Scientist: How does a nanobody grip a surface where greasy side chains lie among charged ones? That is the problem posed by this site on CbiG, a cobalamin biosynthesis protein from Tritonibacter multivorans.

The target sequence is MICAGLGLNSAVTADELAELLAQAPQRPEQIAILRSKQTVQGFTAFASLCPIKVIALDETEIVGEQVLTHSERVFARFGTGSVAEALALVAARLSTEPPAQAQLLGPRLISSSGHATLALAATTPAETQT

The starting nanobody is QVQLVESGGGLAKPGGSLRLSCVATGTLSRITDMGWYRQAPGKDRELVAEISDDGTTKYADSVKGRFTISRDDAKNAVYLQMSDLKSEDTAVYYCNITERRRLNGRLVDYLYWGQGTRVTVSS

Here is the predicted structure of the unmutated complex.
Amino acid sequence: MICAGLGLNSAVTADELAELLAQAPQRPEQIAILRSKQTVQGFTAFASLCPIKVIALDETEIVGEQVLTHSERVFARFGTGSVAEALALVAARLSTEPPAQAQLLGPRLISSSGHATLALAATTPAETQT
Amino acid sequence: QVQLVESGGGLAKPGGSLRLSCVATGTLSRITDMGWYRQAPGKDRELVAEISDDGTTKYADSVKGRFTISRDDAKNAVYLQMSDLKSEDTAVYYCNITERRRLNGRLVDYLYWGQGTRVTVSS
């Protein structure tokens, strides 16, 4: 199962988000965003037309996530090196019950404006047989 | 799978009224927020009205006193009564619903959007 994490600021447009998603090397089955960002105008316009399920997580849910990017600014604000990478991992683990292991599929993508980032994570599903 | 089905849009004259409805299909756990957004051609999407599970409402300044939001939790439905319609109310109206679930000890909000219903106000 492949999940995306989406980081963004208030200046993002719906077109930028759609283009960033189109650049993803694999199609995610679910997109996660911070709950504090779900009302950003560009995101709401994007989400209303997006066929992929969108979930929102509180920023406390990404604290301490071990990610590939080591932004000191992001770490100081959110307790992780990358919001997008952390969201992708958390969303992937939560996509199953019980929670699966998850692994990032590569470095985050950054929109040309820099207003949005996208990362992908995949589950390594716990095998359900004995 | 949850789907939002919007209805009640259409053509109205200035000063007229329309009632928008949005009903969620499927099983939802806890609905926290329900609301309506609109987008006119060439304009940004804007919040029109929102109603929380405790009954708290919020309206855009441009619609206060003219529009009323309500919800029916037994039907998983949200409504927008639009009165004293103006040409600037012409837009596609989208409902949204937020469902909160607890998964593995975490609170996760699921975001649902309707496909939109067109409202046209013209003389």

Colleague: Every structure and binding outcome here is computed, with no experiment behind it. Numbering runs sequentially along each chain, without an antibody scheme. The binder's CDR3 loop pairs its backbone with a target strand at V54 and A56, while its framework rests against a helix.

Scientist: Take D109G+Y110F. Binder D109 forms a salt bridge with target R35, and Y110 lies against target K53 and I55.

Colleague: That mutant is predicted to bind far more weakly. F110 keeps the same neighbors and G109 keeps the backbone hydrogen bond to target A56, but glycine offers R35 no side chain. It may also loosen the loop.

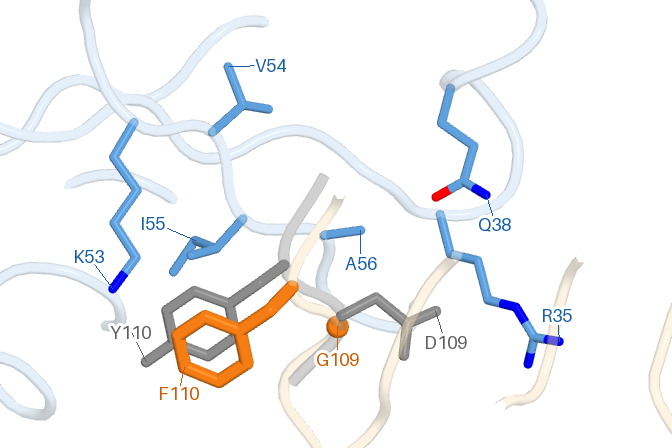
D109G+Y110F near target R35, K53, I55 and A56, with old side chains gray, new ones orange and target residues blue. Here and below, any dashes link polar atoms that lie close in one sampled model; only those that persist from model to model count as bonds in the text.

Scientist: What about L103R+D109N+L111Q? Besides D109, that replaces L103, which grazes target L94, and L111, which sits against target Q38 and F43.

Colleague: The calculation strongly disfavors it and finds no reliable pose. A polar glutamine plausibly suits F43 poorly, but the changes cannot be separated.

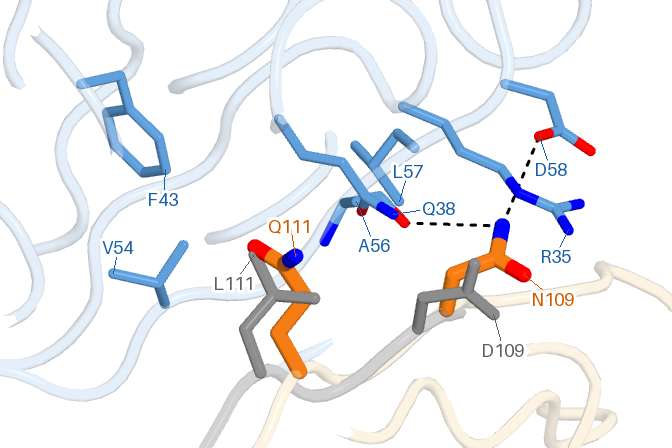
D109N+L111Q near target R35, Q38 and F43.

Scientist: And T98N+Y110M+L111M? Binder T98 only brushes target Q38, while the other two lie along the target strand.

Colleague: The modelled interaction gets much weaker, with no dependable placement. Methionine is greasy but flexible, so shape may matter as well as hydrophobicity.

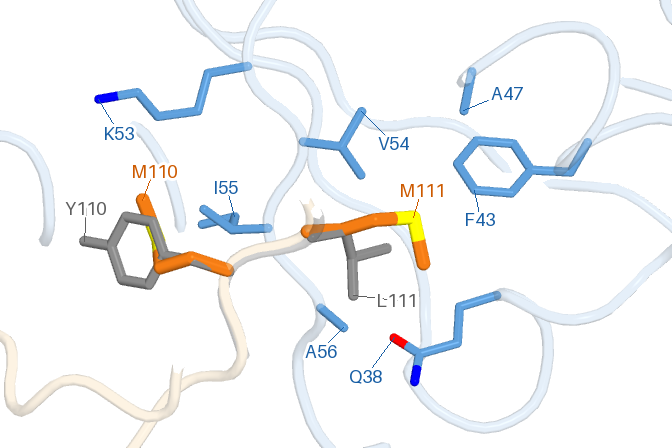
L111M+Y110M near target F43, K53 and I55.

Scientist: Consider R106S+D109G+Y110L. Binder R106 touches target L94 and pairs with E61, so both it and D109 start in salt bridges.

Colleague: Predicted binding falls sharply, and the pose is uncertain. All three side chains shrink, which could leave too little surface in contact.

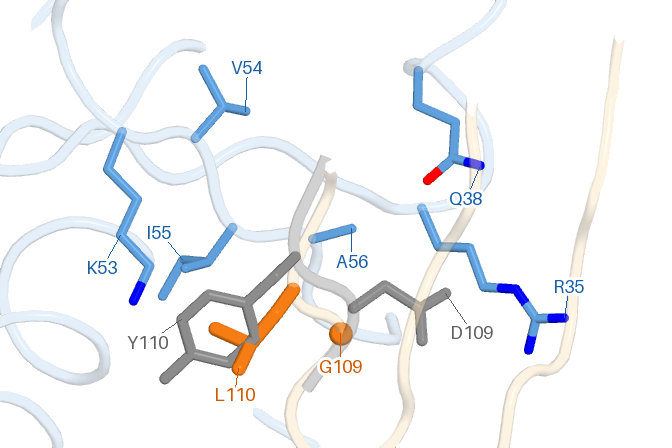
D109G+Y110L near target R35, K53 and I55.

Scientist: How does N104R+L107F+V108R+Y110I fare? On the target, N104 meets P99, the L107 backbone bonds to R35, V108 rests on I55 and L57, and Y110 covers K53 and I55.

Colleague: It is heavily disfavored by the calculation, which settles on no convincing complex. Arginine looks ill suited to the greasy spot under V108, though that is only an inference.

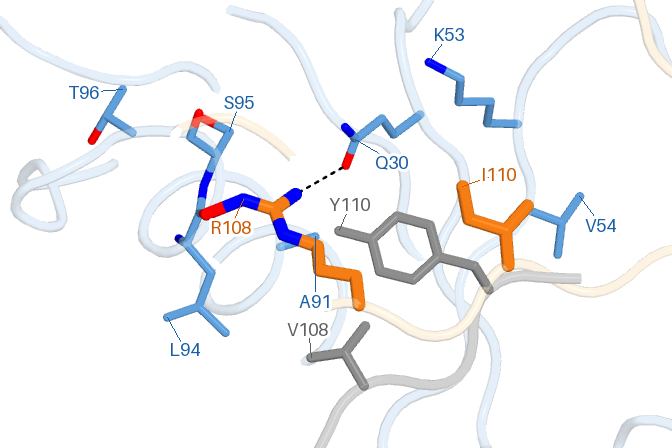
V108R+Y110I near target K53, V54 and L94.

Scientist: Now T98I+R100K+Y110F+L111P. Binder R100 sits near the like charge of target R35, and L111, besides its side-chain contacts, hydrogen bonds to the backbone of target V54.

Colleague: This one is predicted to bind much more weakly. The first three positions keep their surroundings, but P111 merely touches V54, losing the hydrogen bond and the contacts with target Q38 and F43. Proline has no backbone NH to donate, making it the likeliest cause.

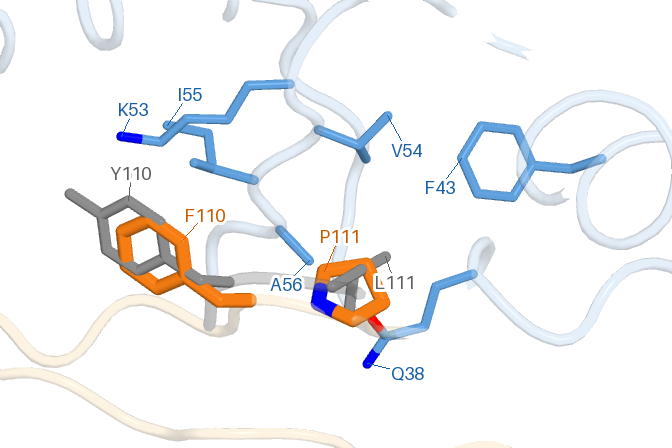
L111P+Y110F near target Q38, F43, V54 and I55.

Scientist: What of R100K+R106A+D109S+L111F? The old residues face target R35, E61 and F43.

Colleague: The modelled interaction weakens greatly, and no trustworthy pose emerges. Positions 106 and 109 give up their salt bridges with little bulk in return, which may contribute.

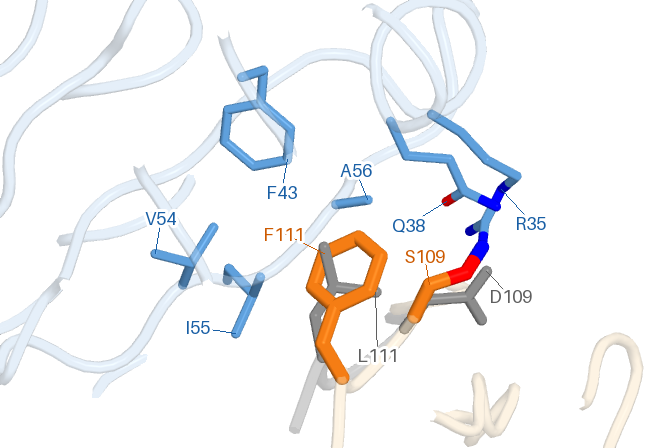
L111F+D109S near target R35, Q38 and F43.

Scientist: Then N104Y+V108L+D109Q, at the contacts with target P99, I55 and R35?

Colleague: It is strongly disfavored by the calculation. The binder has no well-defined position, so contacts cannot explain why.

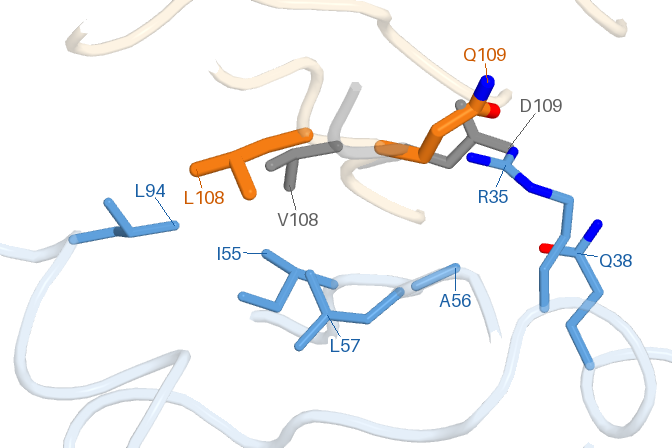
D109Q+V108L near target R35, I55 and L57.

Scientist: Suppose it is just D109N+L111F, replacing the partners of target R35 and F43.

Colleague: Far weaker binding is predicted, again without a credible pose. Asparagine drops the charge without adding surface, and phenylalanine may not fit leucine's space. The starting sequence remains the working design.

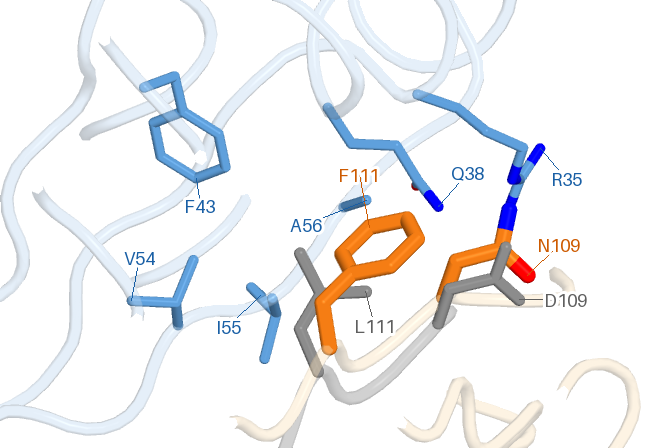
L111F+D109N, laid onto the earlier design's pose, near target R35, Q38 and F43.

Scientist: What happens with D54G+D109Y? Binder D54, in CDR2, has no lasting target contact, and D109 holds its salt bridge to target R35.

Colleague: This mutant is predicted to bind more tightly and becomes the working design. Y109 lies against target R35 and A56 and keeps the backbone bond. Binder T98 gains a hydrogen bond to target Q38, and R100 no longer sits close to R35, although the L107 bond to R35 goes.

So the salt bridge at 109 is dispensable. An aromatic face against arginine may supply what glycine, serine and the amides cannot. G54 still makes no steady contact, but an indirect contribution is possible.

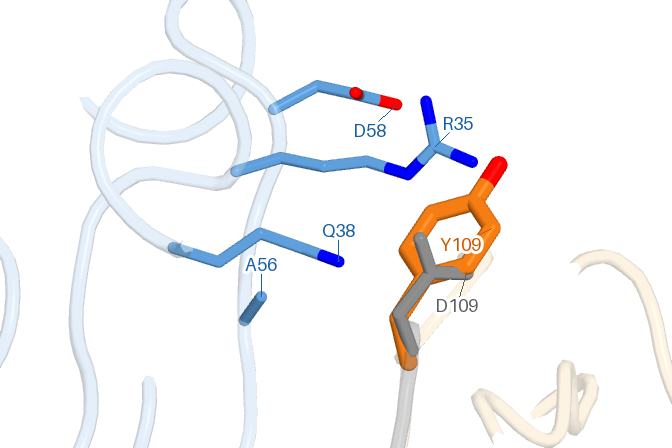
D109Y near target R35 and A56.

Scientist: From there, N104R+R106G+L111G? Those residues meet target P99, E61 and L94, and Q38 and F43, respectively.

Colleague: The modelled interaction gets weaker. R104 spreads across target E97, P98 and P99, but G106 hardly reaches its neighbors and G111 has no stable contact. Removing two side chains probably costs more than the arginine adds.

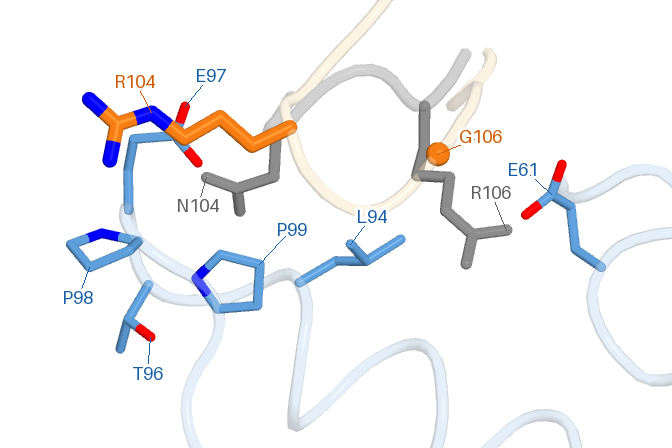
N104R+R106G near target E61, L94, E97 and P99.

Scientist: How about R100E+N104S+R106V+Y110F? R100 now has no steady partner. N104 touches target P99, R106 pairs with target E61, and Y110 covers target K53 and I55.

Colleague: The calculation favors it, so all four changes join the working design. S104 hydrogen bonds to target E97 while still touching P99. V106 nestles against target E61 and L94, suggesting that packing can replace this salt bridge too. F110 keeps tyrosine's contacts, and Y109 gains a hydrogen bond to target R35. E100 has no regular contact, and no single change can take the credit.

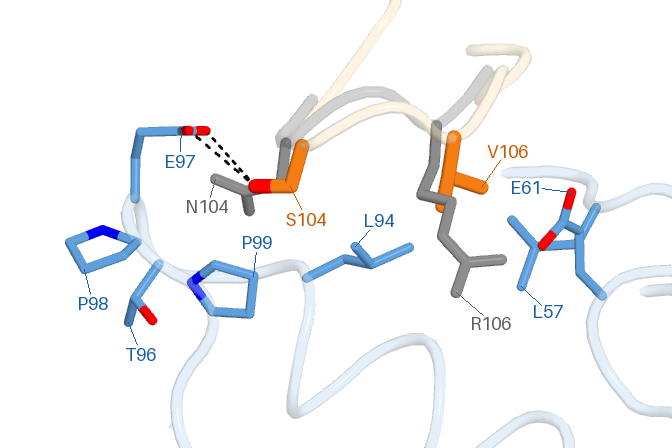
N104S+R106V near target E61, L94, E97 and P99.

Scientist: What does S104K+F110D+L111K do? S104 bonds to target E97, while F110 and L111 cover the strand from target K53 to I55.

Colleague: It is predicted to bind far more weakly. K104 gains a salt bridge with target E97 and hydrogen bonds to the backbone of R93 and T96. But D110 only skims the strand, and K111 keeps just target Q38, losing F43 and the V54 backbone bond. New polar contacts apparently cannot pay for disrupting that hydrophobic stretch.

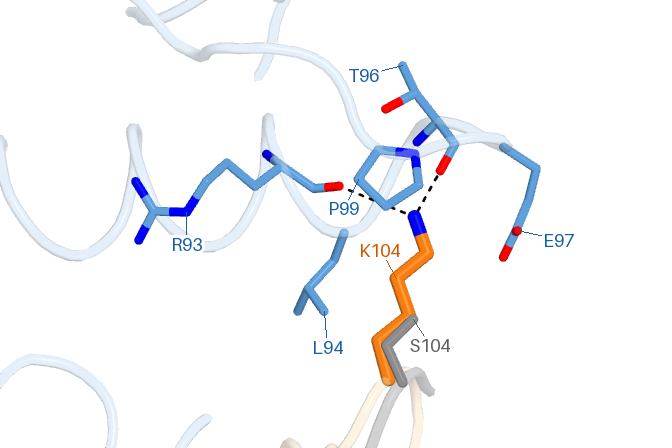
S104K near target R93, T96 and E97.

Scientist: And T98P+S104N+V106D? T98 lightly touches target Q38, S104 bonds to target E97, and V106 rests on target E61 and L94.

Colleague: The modelled interaction gets much weaker. D106 keeps those neighbors but brings its negative charge beside E61, a likely repulsion. N104 trades the E97 bond for one to the target T96 backbone. P98 still grazes Q38, though proline could distort the binder's loop at its base.

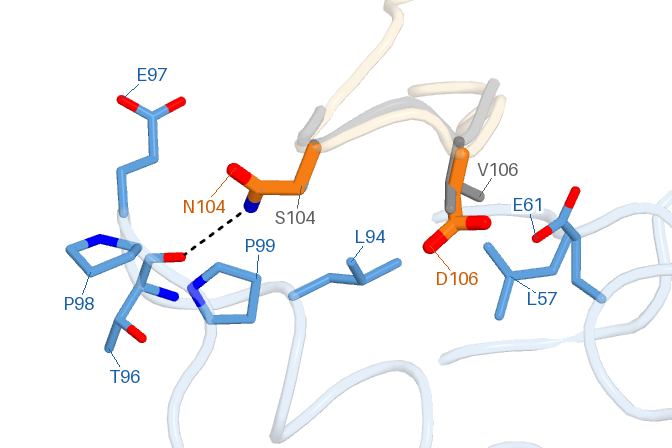
S104N+V106D near target E61, L94, T96 and E97.

Scientist: What about S29F+D53E+Y109W? Binder S29 and D53 make no sustained target contact. Y109 lies on target R35 and A56 and hydrogen bonds to R35.

Colleague: Tighter binding is predicted, and all three changes are kept. W109 loses the hydrogen bond to R35 but retains the packing and the backbone bond to A56. Its broader ring may cover the arginine better. Binder F29 and E53 still lack steady contacts, so any role they play is unexplained.

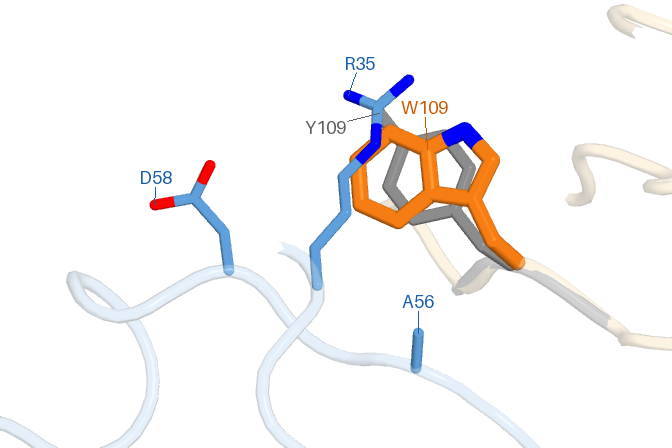
Y109W near target R35, A56 and D58.

Scientist: Which design comes out best overall?

Colleague: That one, carrying S29F+D53E+D54G+R100E+N104S+R106V+D109W+Y110F relative to the start. It is predicted to bind far more tightly than the starting nanobody, with a confidently modelled interface.

Its sequence is QVQLVESGGGLAKPGGSLRLSCVATGTLFRITDMGWYRQAPGKDRELVAEISEGGTTKYADSVKGRFTISRDDAKNAVYLQMSDLKSEDTAVYYCNITEERRLSGVLVWFLYWGQGTRVTVSS

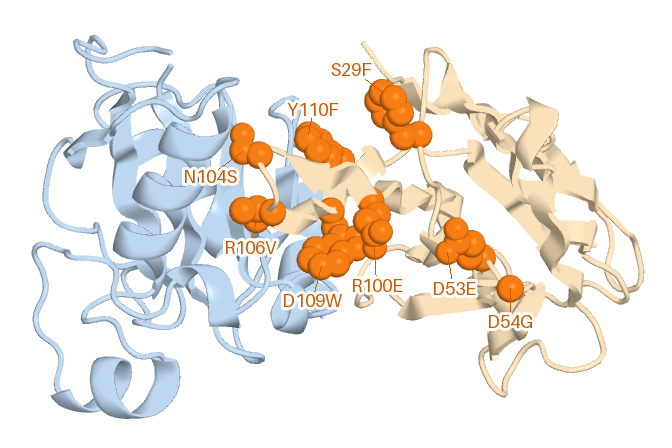
The whole final complex, with the target pale blue, the binder pale orange and side chains that differ from the start as orange spheres.

Scientist: So what does this target want from a binder?

Colleague: The predictions favor a largely hydrophobic CDR3 edge, with binder positions 109 and 111 backbone-bonded to target A56 and V54. They favor valine at 108 over target I55 and L57, a large aromatic at 109 against R35, an aromatic at 110 over K53 and I55, and leucine at 111 against Q38 and F43. Further along, binder S104 offers target E97 a hydrogen bond, and V106 packs against target E61 and L94. The binder's framework supports this, with Y37, R45, Y94 and W113 against the target helix from T44 to S48.

Because changes always come in groups, the cautions are inferences. The predictions argue against small or amide side chains at 109, nonaromatic ones at 110, and an acid at 106 beside target E61. Every mutant replacing L111 is disfavored, and proline, glycine or lysine there loses the backbone pairing. Here the calculation tends to favor close packing along the strand over adding salt bridges.